# A nanobody against a Streptomyces PqqD family protein

The target, a PqqD family protein from Streptomyces or possibly one domain of it, has the sequence: MSGTQQNVHTSVPTRRLDARVRNVRGQMMVAGPTQAFELSETAAFIWKQIDGSNTVAQIGRLLASEYEVDEQTAVEDTAEVIAELAASSVITLA

The starting binder, a nanobody (VHH) of 114 residues, reads: QVQLVESGGGLVQAEGSLRLSCLVSGDSIRFAIMGWYRQAPGKQREFVARIRLGGRTEYADSVRGRFTISKDNSKKTLYLQMGSLQPEDTAVYYCRLSLRTSYWGQGTQVTVSS

A model of the two together, with the target as the first chain:
């Protein structure tokens, strides 16, 4: 169980081509196949790092460099946000 | 402009329950770092509970098992369900949203009588 979770940190997320992104009054909105939702400022930062090149761990380290959060916490939280984005069908993991 | 407004405080007898609400305007709370803090008279503000960015919850030892933090993303509202209240829980309770800077509400008073 625990080993599977650590493999997620080396995964490389990619935005789905059919995900739609809008900026409505400074709030990022992301739309998948069934619903759209707003991303907080912090989640929008994570979304912007999802480029098909960064691993989950690399995105978490970028979050830690911008926000006052330790690297291990940032990587764990980033993985959970990315898992929710994947569940909402706006990104894929490769 | 982010604003946080707490409500739900009041006077309650020991062993009673209260639910606090924090309405957020100006940002989404989906994937937000949010929490509750409290300040009793003459004391420093202290951590009570937090929802981490990914949804994981954390609690101060003094409230673990009695308080439950939760949120409703569609209503942009953070909640604190407080059970088994004791006089020591008397404080002004503050909602916090942590971005690159922290935003705080104005607080709601909780008073627990013996």
């Amino acid at each position: 169980m625990s080993g599977t979770q650590q493999n997620v940190h080396t995964s490389v997320p990619t935005r789905r081509l059919d995900a739609r992104v809008r900026n409505v009054r400074g709030q990022m909105m992301v739309a998948g196949p069934t619903q759209a939702f707003e991303l907080s400022e912090t989640a929008a930062f994570i979304w912007k790092q999802i480029d098909g090149s960064n691993t989950v761990a690399q995105i978490g380290r970028l979050l830690a460099s911008e926000y006052e959060v330790d690297e291990q916490t940032a990587v764990e939280d980033t993985a959970e946000v990315i898992a929710e984005l994947a569940a909402s069908s706006v990104i894929t993991l490769a | 402009q982010v604003q946080l407004v707490e409500s739900g405080g009041g006077l309650v007898q020991a062993e009673g329950s209260l639910r606090l609400s924090c309405l957020v305007s100006g940002d989404s709370i989906r994937f937000a770092i949010m929490g509750w803090y409290r300040q009793a008279p003459g004391k420093q503000r202290e951590f009570v509970a937090r929802i981490r960015l990914g949804g994981r919850t954390e609690y101060a030892d003094s409230v673990r098992g009695r308080f439950t933090i939760s949120k409703d993303n569609s209503k942009k509202t953070l909640y604190l369900q407080m059970g088994s209240l004791q006089p020591e829980d008397t404080a002004v309770y503050y909602c916090r949203l942590s971005l690159r800077t922290s935003y705080w509400g104005q607080g709601t008073q909780v008073t627990v009588s013996s």

Both chains are numbered sequentially, with no antibody numbering scheme. However plausible they look, all the structures and binding effects here are computed, not measured.

The site is largely helical and distinctly acidic. The target's Glu38, Glu41, Glu66, Glu68, Glu76, Asp77, Glu80 and Glu84 lie among nonpolar residues such as Phe37, Leu39, Ala43, Val69 and Val81. At the start, the binder's CDR1 meets the strand residues Gln27, Phe37 and Glu38 and the loop at Ser40. CDR2 lies along the helix carrying Asp77, and CDR3 reaches Glu41, Glu66 and Tyr67. This design is the first baseline, and each variant is made from, and compared with, the best design so far.

## CDR1 and CDR3 around the target's Ser40 loop

With p.Arg30Ile in CDR1, the modelled interface deteriorates. The binder's Arg30 lies against the target's Phe37, whereas the isoleucine variant cannot be placed with confidence. A nonpolar side chain seems a reasonable neighbour for an aromatic ring, but isoleucine branches close to the backbone and may fit this loop poorly. Arginine stays.

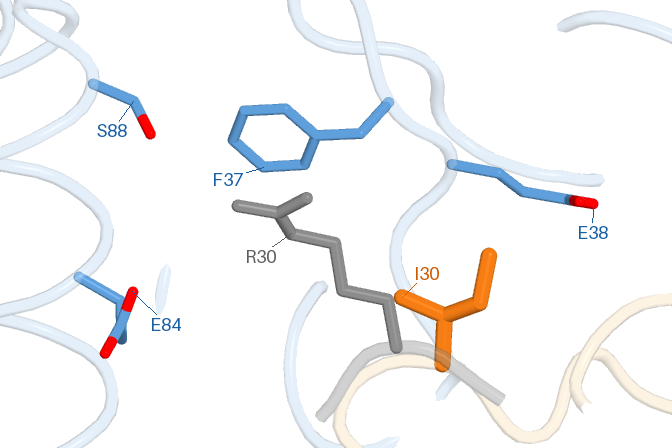
The binder's p.Arg30Ile near target Phe37, Glu38 and Glu84, with the old side chain gray, the new one orange and the target's residues blue. Dashes in these pictures mark polar contacts in a single prediction; the description keeps to bonds found in a majority of the models.

The pair p.Asp27Glu and p.Ser98Gln is predicted to boost binding. In CDR1, Asp27 hydrogen-bonds to the target's Gln27 and rests on Ser40. The longer glutamate keeps the Ser40 contact and bonds to the backbone of Glu41 instead. In CDR3, Ser98 only grazes the target's Thr42, and glutamine grazes Glu68 as well. Meanwhile, the binder's Arg56 gains a salt bridge to Asp77 and its Arg52 loses one to Glu76. The extra reach at position 27 may help, but this variant cannot separate the edits. Both enter the baseline.

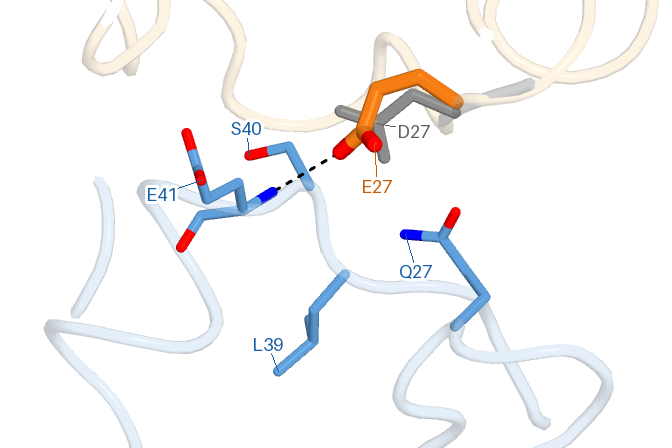
The binder's p.Asp27Glu beside target Gln27, Leu39, Ser40 and Glu41.

## Arginines facing Asp77 and Glu68

In CDR2, p.Arg52His leaves predicted binding about the same. Arg52 lies against the target's Thr73 and Asp77 and forms a salt bridge with the latter. Histidine gives up Thr73 but still touches Asp77, now through a hydrogen bond. The binder also gains packing from Arg56 to Glu80 and a hydrogen bond from Ser102 to Glu68. A full positive charge seems dispensable here, though those gains may mask a cost. The baseline keeps arginine.

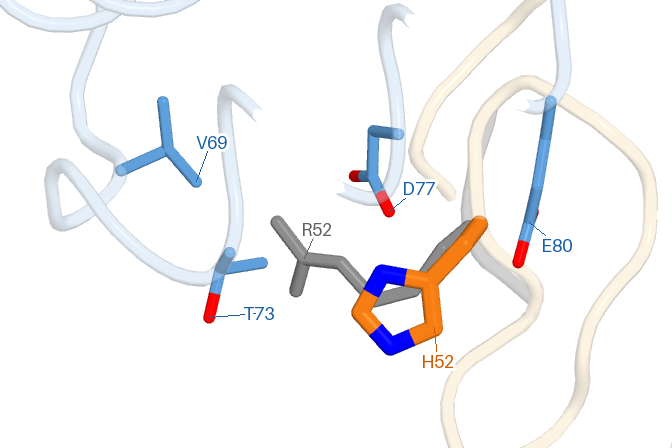
The binder's p.Arg52His with target Val69, Thr73, Asp77 and Glu80.

The calculation is indifferent to p.Arg96Tyr in CDR3. Arg96 makes a salt bridge with the target's Glu68, while tyrosine finds no lasting partner. The binder's Arg100 picks up packing against Glu41 and Glu66, and Arg56 against Glu80. Either the lost bridge is worth little, as is common for exposed ion pairs, or the new packing compensates. The edit is not adopted.

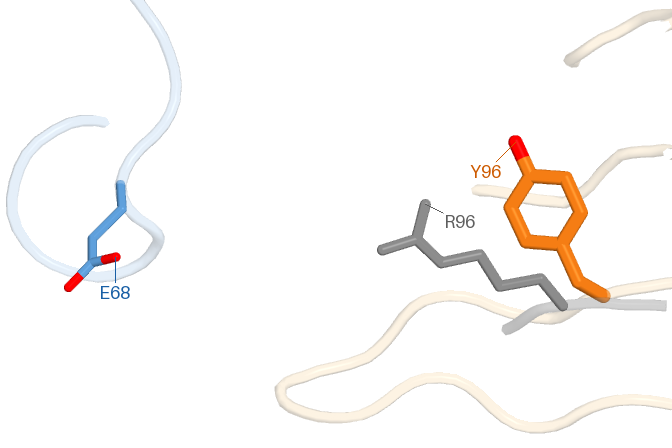
The binder's p.Arg96Tyr opposite target Glu68.

Back in CDR2, p.Arg52Asn is predicted to diminish binding. Arginine's contacts with the target's Thr73 and Asp77 give way to an uncertain binding mode. Since histidine is tolerated, lost charge alone is an unlikely explanation. Asparagine may be too small to lie against the helix and engage Asp77 at once. Arg52 remains.

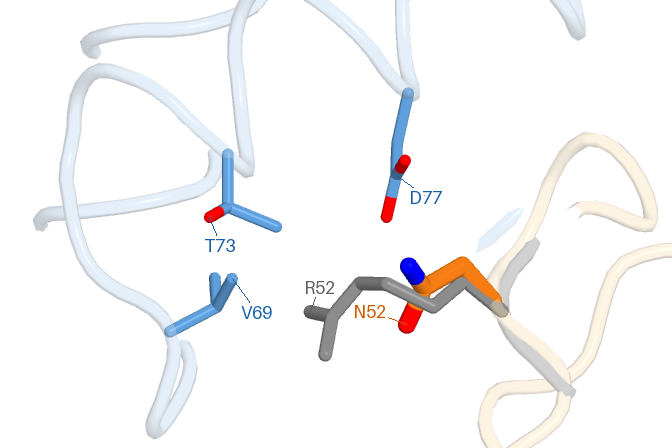
The binder's p.Arg52Asn near target Val69, Thr73 and Asp77.

## CDR1 and CDR2 along the strands and the acidic helix

The charge reversal p.Glu27Lys is disfavored by the calculation. The binder's Glu27 rests on the target's Ser40 and bonds to the backbone of Glu41, but the lysine variant has no dependable pose. A backbone NH needs an acceptor, which a carboxylate supplies and lysine's amino group does not. That local need probably outweighs the general appeal of positive charge on an acidic surface, and glutamate is retained.

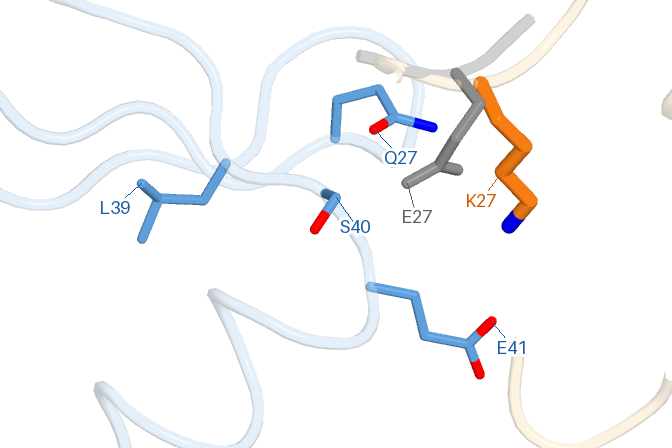
The binder's p.Glu27Lys alongside target Gln27, Ser40 and Glu41.

When p.Ser28Asn and p.Leu53Glu are made together, the modelled interface deteriorates sharply. In the baseline, the binder's Ser28 sits against the target's Glu38 and hydrogen-bonds to its backbone, while Leu53 covers Thr42, Asp77 and Val81. The variant does not dock convincingly. A carboxylate between Val81 and Asp77 would face both burial and repulsion, but asparagine could also crowd the strand, so the blame cannot be assigned. Neither edit is kept.

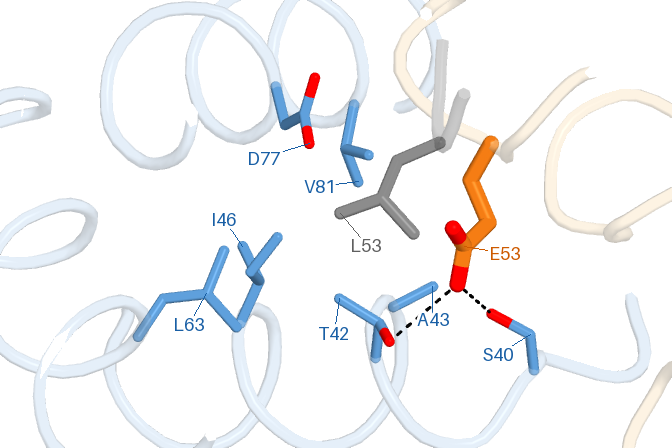
The binder's p.Leu53Glu among target Thr42, Ala43, Ile46, Asp77 and Val81.

The CDR1 edit p.Gly26Ala is predicted to diminish binding. Glycine and alanine alike only brush the target's Gln27. Farther off, the binder's Arg52 regains its bridge to Glu76 and Arg56 loses its bridge to Asp77. These contacts do not explain the result, although the loop may need glycine's backbone freedom. Gly26 stays.

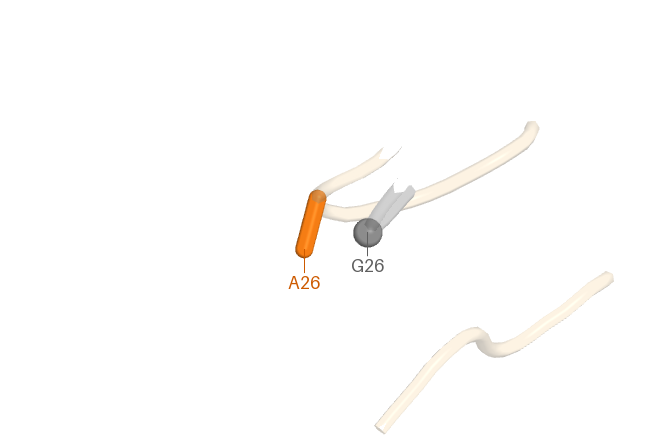
The binder's p.Gly26Ala, with no target residue close enough to be drawn.

In CDR2, p.Gly54Asn is strongly disfavored by the calculation. Gly54 makes only glancing contact with the target's Glu80, yet with asparagine the placement of the binder becomes unreliable. There may be no room for a side chain against the helix, or the turn that presents the binder's Arg52 and Leu53 may be disturbed. Glycine is kept.

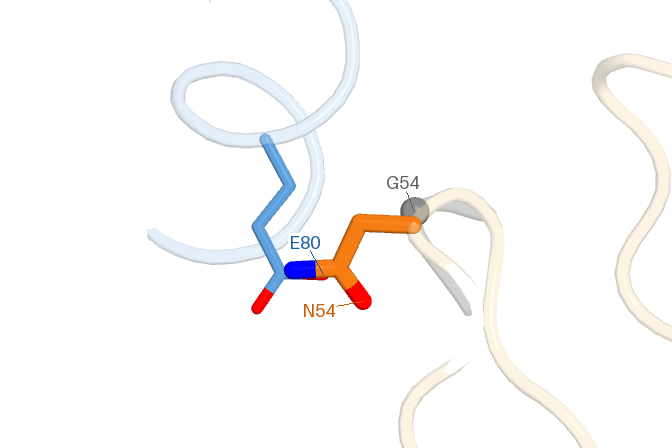
The binder's p.Gly54Asn near target Glu80, with the variant laid onto the earlier design's pose.

Next door, p.Gly55Leu makes the modelled interface deteriorate. Gly55 also just skims the target's Glu80, and the leucine variant yields no trustworthy arrangement. A bulky hydrocarbon offers a carboxylate little and restricts the turn, and either effect could be responsible. The baseline is unchanged.

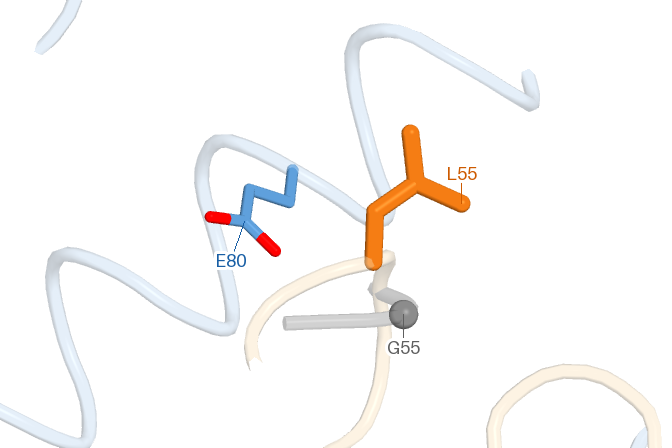
The binder's p.Gly55Leu next to target Glu80.

## CDR3 and the contact with Phe37

For p.Gln98Thr, predicted binding holds steady. The binder's Gln98 lightly touches the target's Thr42 and Glu68, and threonine reaches only Thr42. Salt bridges from Arg96 to Glu68 and from Arg56 to Asp77 disappear, while Arg52 bridges to Glu76 and Arg56 settles against Glu80. Position 98 appears permissive, which hints that p.Asp27Glu matters more in the earlier pair. Glutamine stays.

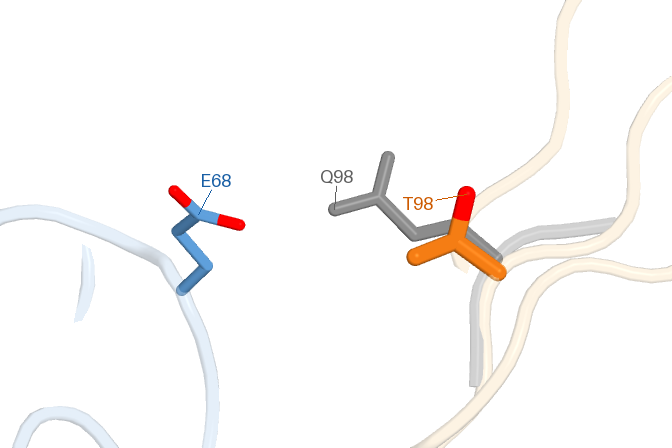
The binder's p.Gln98Thr near target Glu68.

With p.Arg30Leu, the modelled interface improves greatly. In this baseline, the binder's Arg30 lies on the target's Phe37 and forms a salt bridge with Glu84. Leucine gives up the bridge but keeps Phe37, and its backbone now hydrogen-bonds to Ser40, including that residue's main chain. In CDR2, Leu53 gains a backbone hydrogen bond to Asp77, Arg52 bridges to Glu76, and Arg56 trades its Asp77 bridge for packing on Glu80. The binder's Phe31 loses touch with Leu85.

Hydrophobicity alone is unlikely to account for this, because isoleucine is disfavored here, albeit in the starting design. Leucine branches one carbon farther out, which may let it rest on the ring while the backbone closes on Ser40. Leu30 joins the baseline.

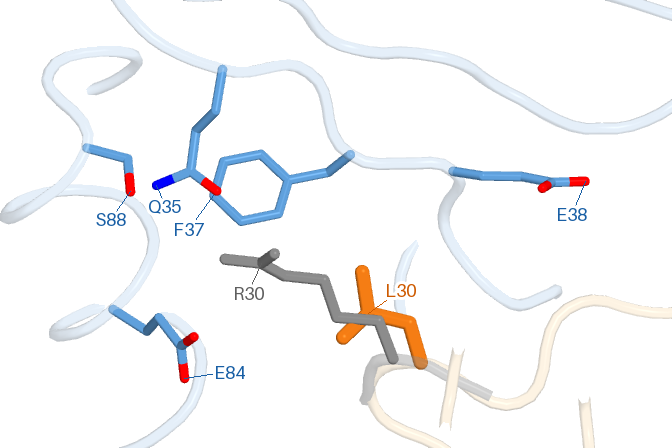
The binder's p.Arg30Leu with target Gln35, Phe37, Glu38 and Glu84.

Predicted binding barely moves with p.Arg100Lys in CDR3. Lysine reproduces arginine's contacts: a backbone hydrogen bond to the target's Glu41, a salt bridge with Glu66 and packing against Tyr67. A long, positively charged side chain of either kind seems to serve. Arginine is retained.

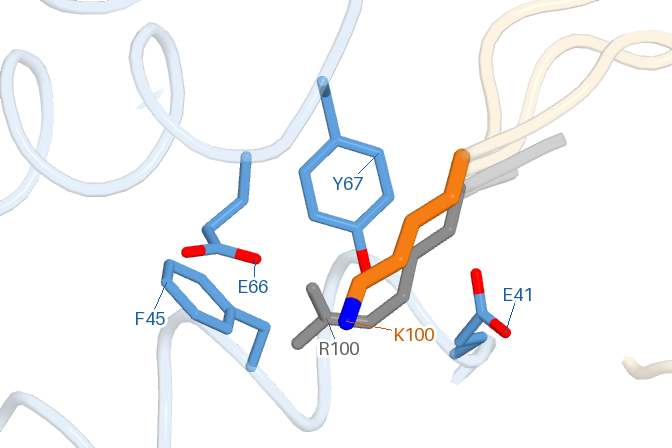
The binder's p.Arg100Lys beside target Glu41, Phe45, Glu66 and Tyr67.

## The nonpolar surface around Val81 and Val69

The edit p.Phe31Asp is predicted to diminish binding severely. The binder's Phe31 nestles among the target's Leu39, Ala43, Val81 and Glu84, with its backbone bonded to Ser40. With aspartate, no credible complex emerges. The likely cause is that a large nonpolar anchor is lost and a charge is introduced into a mostly greasy hollow with an acidic rim. Phe31 stays.

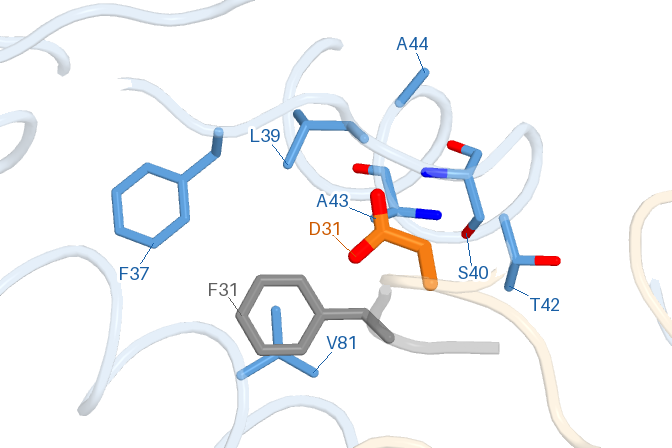
The binder's p.Phe31Asp among target Phe37, Leu39, Ala43 and Val81, with the variant laid onto the earlier design's pose.

Together, p.Leu30Glu and p.Leu53Tyr are heavily disfavored by the calculation. The baseline's Leu30 engages the target's Phe37 and Ser40, while Leu53 covers Thr42, Asp77 and Val81 and bonds to Asp77 through its backbone. The variant's pose is too uncertain to say what survives. Glutamate could be repelled by the target's Glu38 and Glu84, and tyrosine could be too large for its space, but neither is tested alone. Both leucines remain.

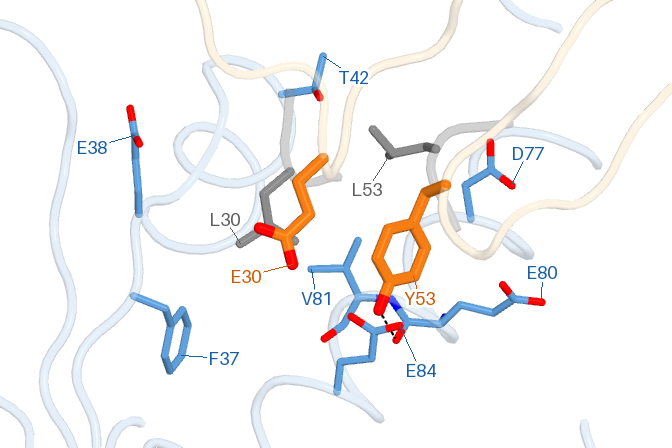
The binder's p.Leu53Tyr and p.Leu30Glu with target Phe37, Glu38, Thr42, Asp77, Val81 and Glu84.

In CDR1, p.Ile33Tyr is predicted to boost binding. Ile33 scarcely reaches the target's Val69, whereas tyrosine lies against Val69 and Asp77 and hydrogen-bonds to the latter. The binder's Phe31 gains contact with Phe37, and Leu53 loses its backbone bond to Asp77. Tyrosine seems well matched to this mixed patch, offering a ring for the valine and a hydroxyl for the carboxylate. The edit is carried forward.

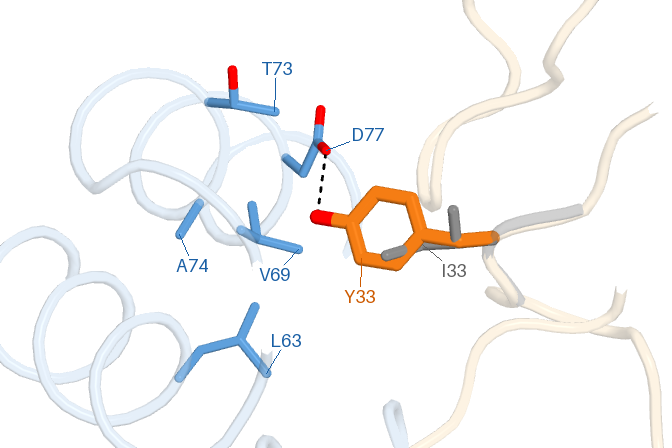
The binder's p.Ile33Tyr among target Leu63, Val69, Thr73, Ala74 and Asp77.

## The resulting complex

The best design carries p.Asp27Glu, p.Arg30Leu, p.Ile33Tyr and p.Ser98Gln. The calculation favors it strongly over the start and models its interface with confidence. In this complex, the binder's Glu27 bonds to both Gln27 and the Glu41 backbone of the target, and Gln98 bonds to the Glu68 backbone.

Its sequence is: QVQLVESGGGLVQAEGSLRLSCLVSGESILFAYMGWYRQAPGKQREFVARIRLGGRTEYADSVRGRFTISKDNSKKTLYLQMGSLQPEDTAVYYCRLQLRTSYWGQGTQVTVSS

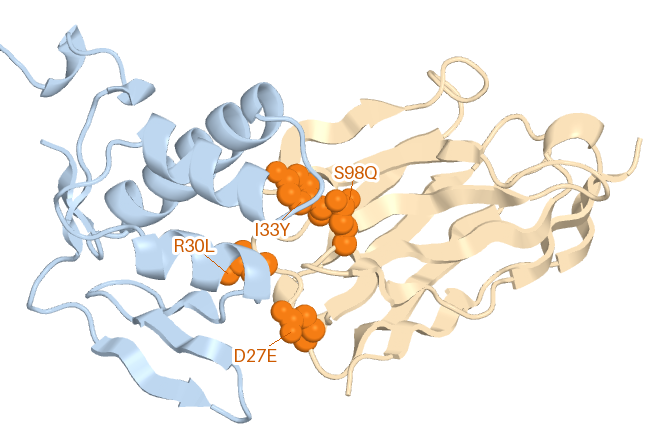
The whole final complex, with the target pale blue, the binder pale orange and the side chains that differ from the start as orange spheres.

## What the target wants from a binder

The predictions favor an interface built on CDR1. The binder's Phe31 fills the hollow by the target's Leu39, Ala43 and Val81, and Leu30 rests on Phe37, with both backbones bonded to Ser40. Tyr33 spans Val69 and Asp77, and position 27 appears to need an acceptor such as glutamate. Ser28 on the strand and Leu53 against Val81 are worth keeping, though each is changed only in a pair.

Around this core, the modelled complex places positive side chains against the target's acids: Arg52 and Arg56 along Glu76, Asp77 and Glu80, framework Lys76 at Glu38, and Arg100 at Glu66. There is some latitude, since histidine at 52, tyrosine at 96, threonine at 98 and lysine at 100 are each about neutral.

The predictions argue against acidic residues in the nonpolar core, most clearly at binder position 31 and possibly at 30 and 53. They also disfavor lysine at 27, isoleucine at 30 and asparagine at 52. They favor leaving Gly26, Gly54 and Gly55 alone, even though these residues hardly touch the target.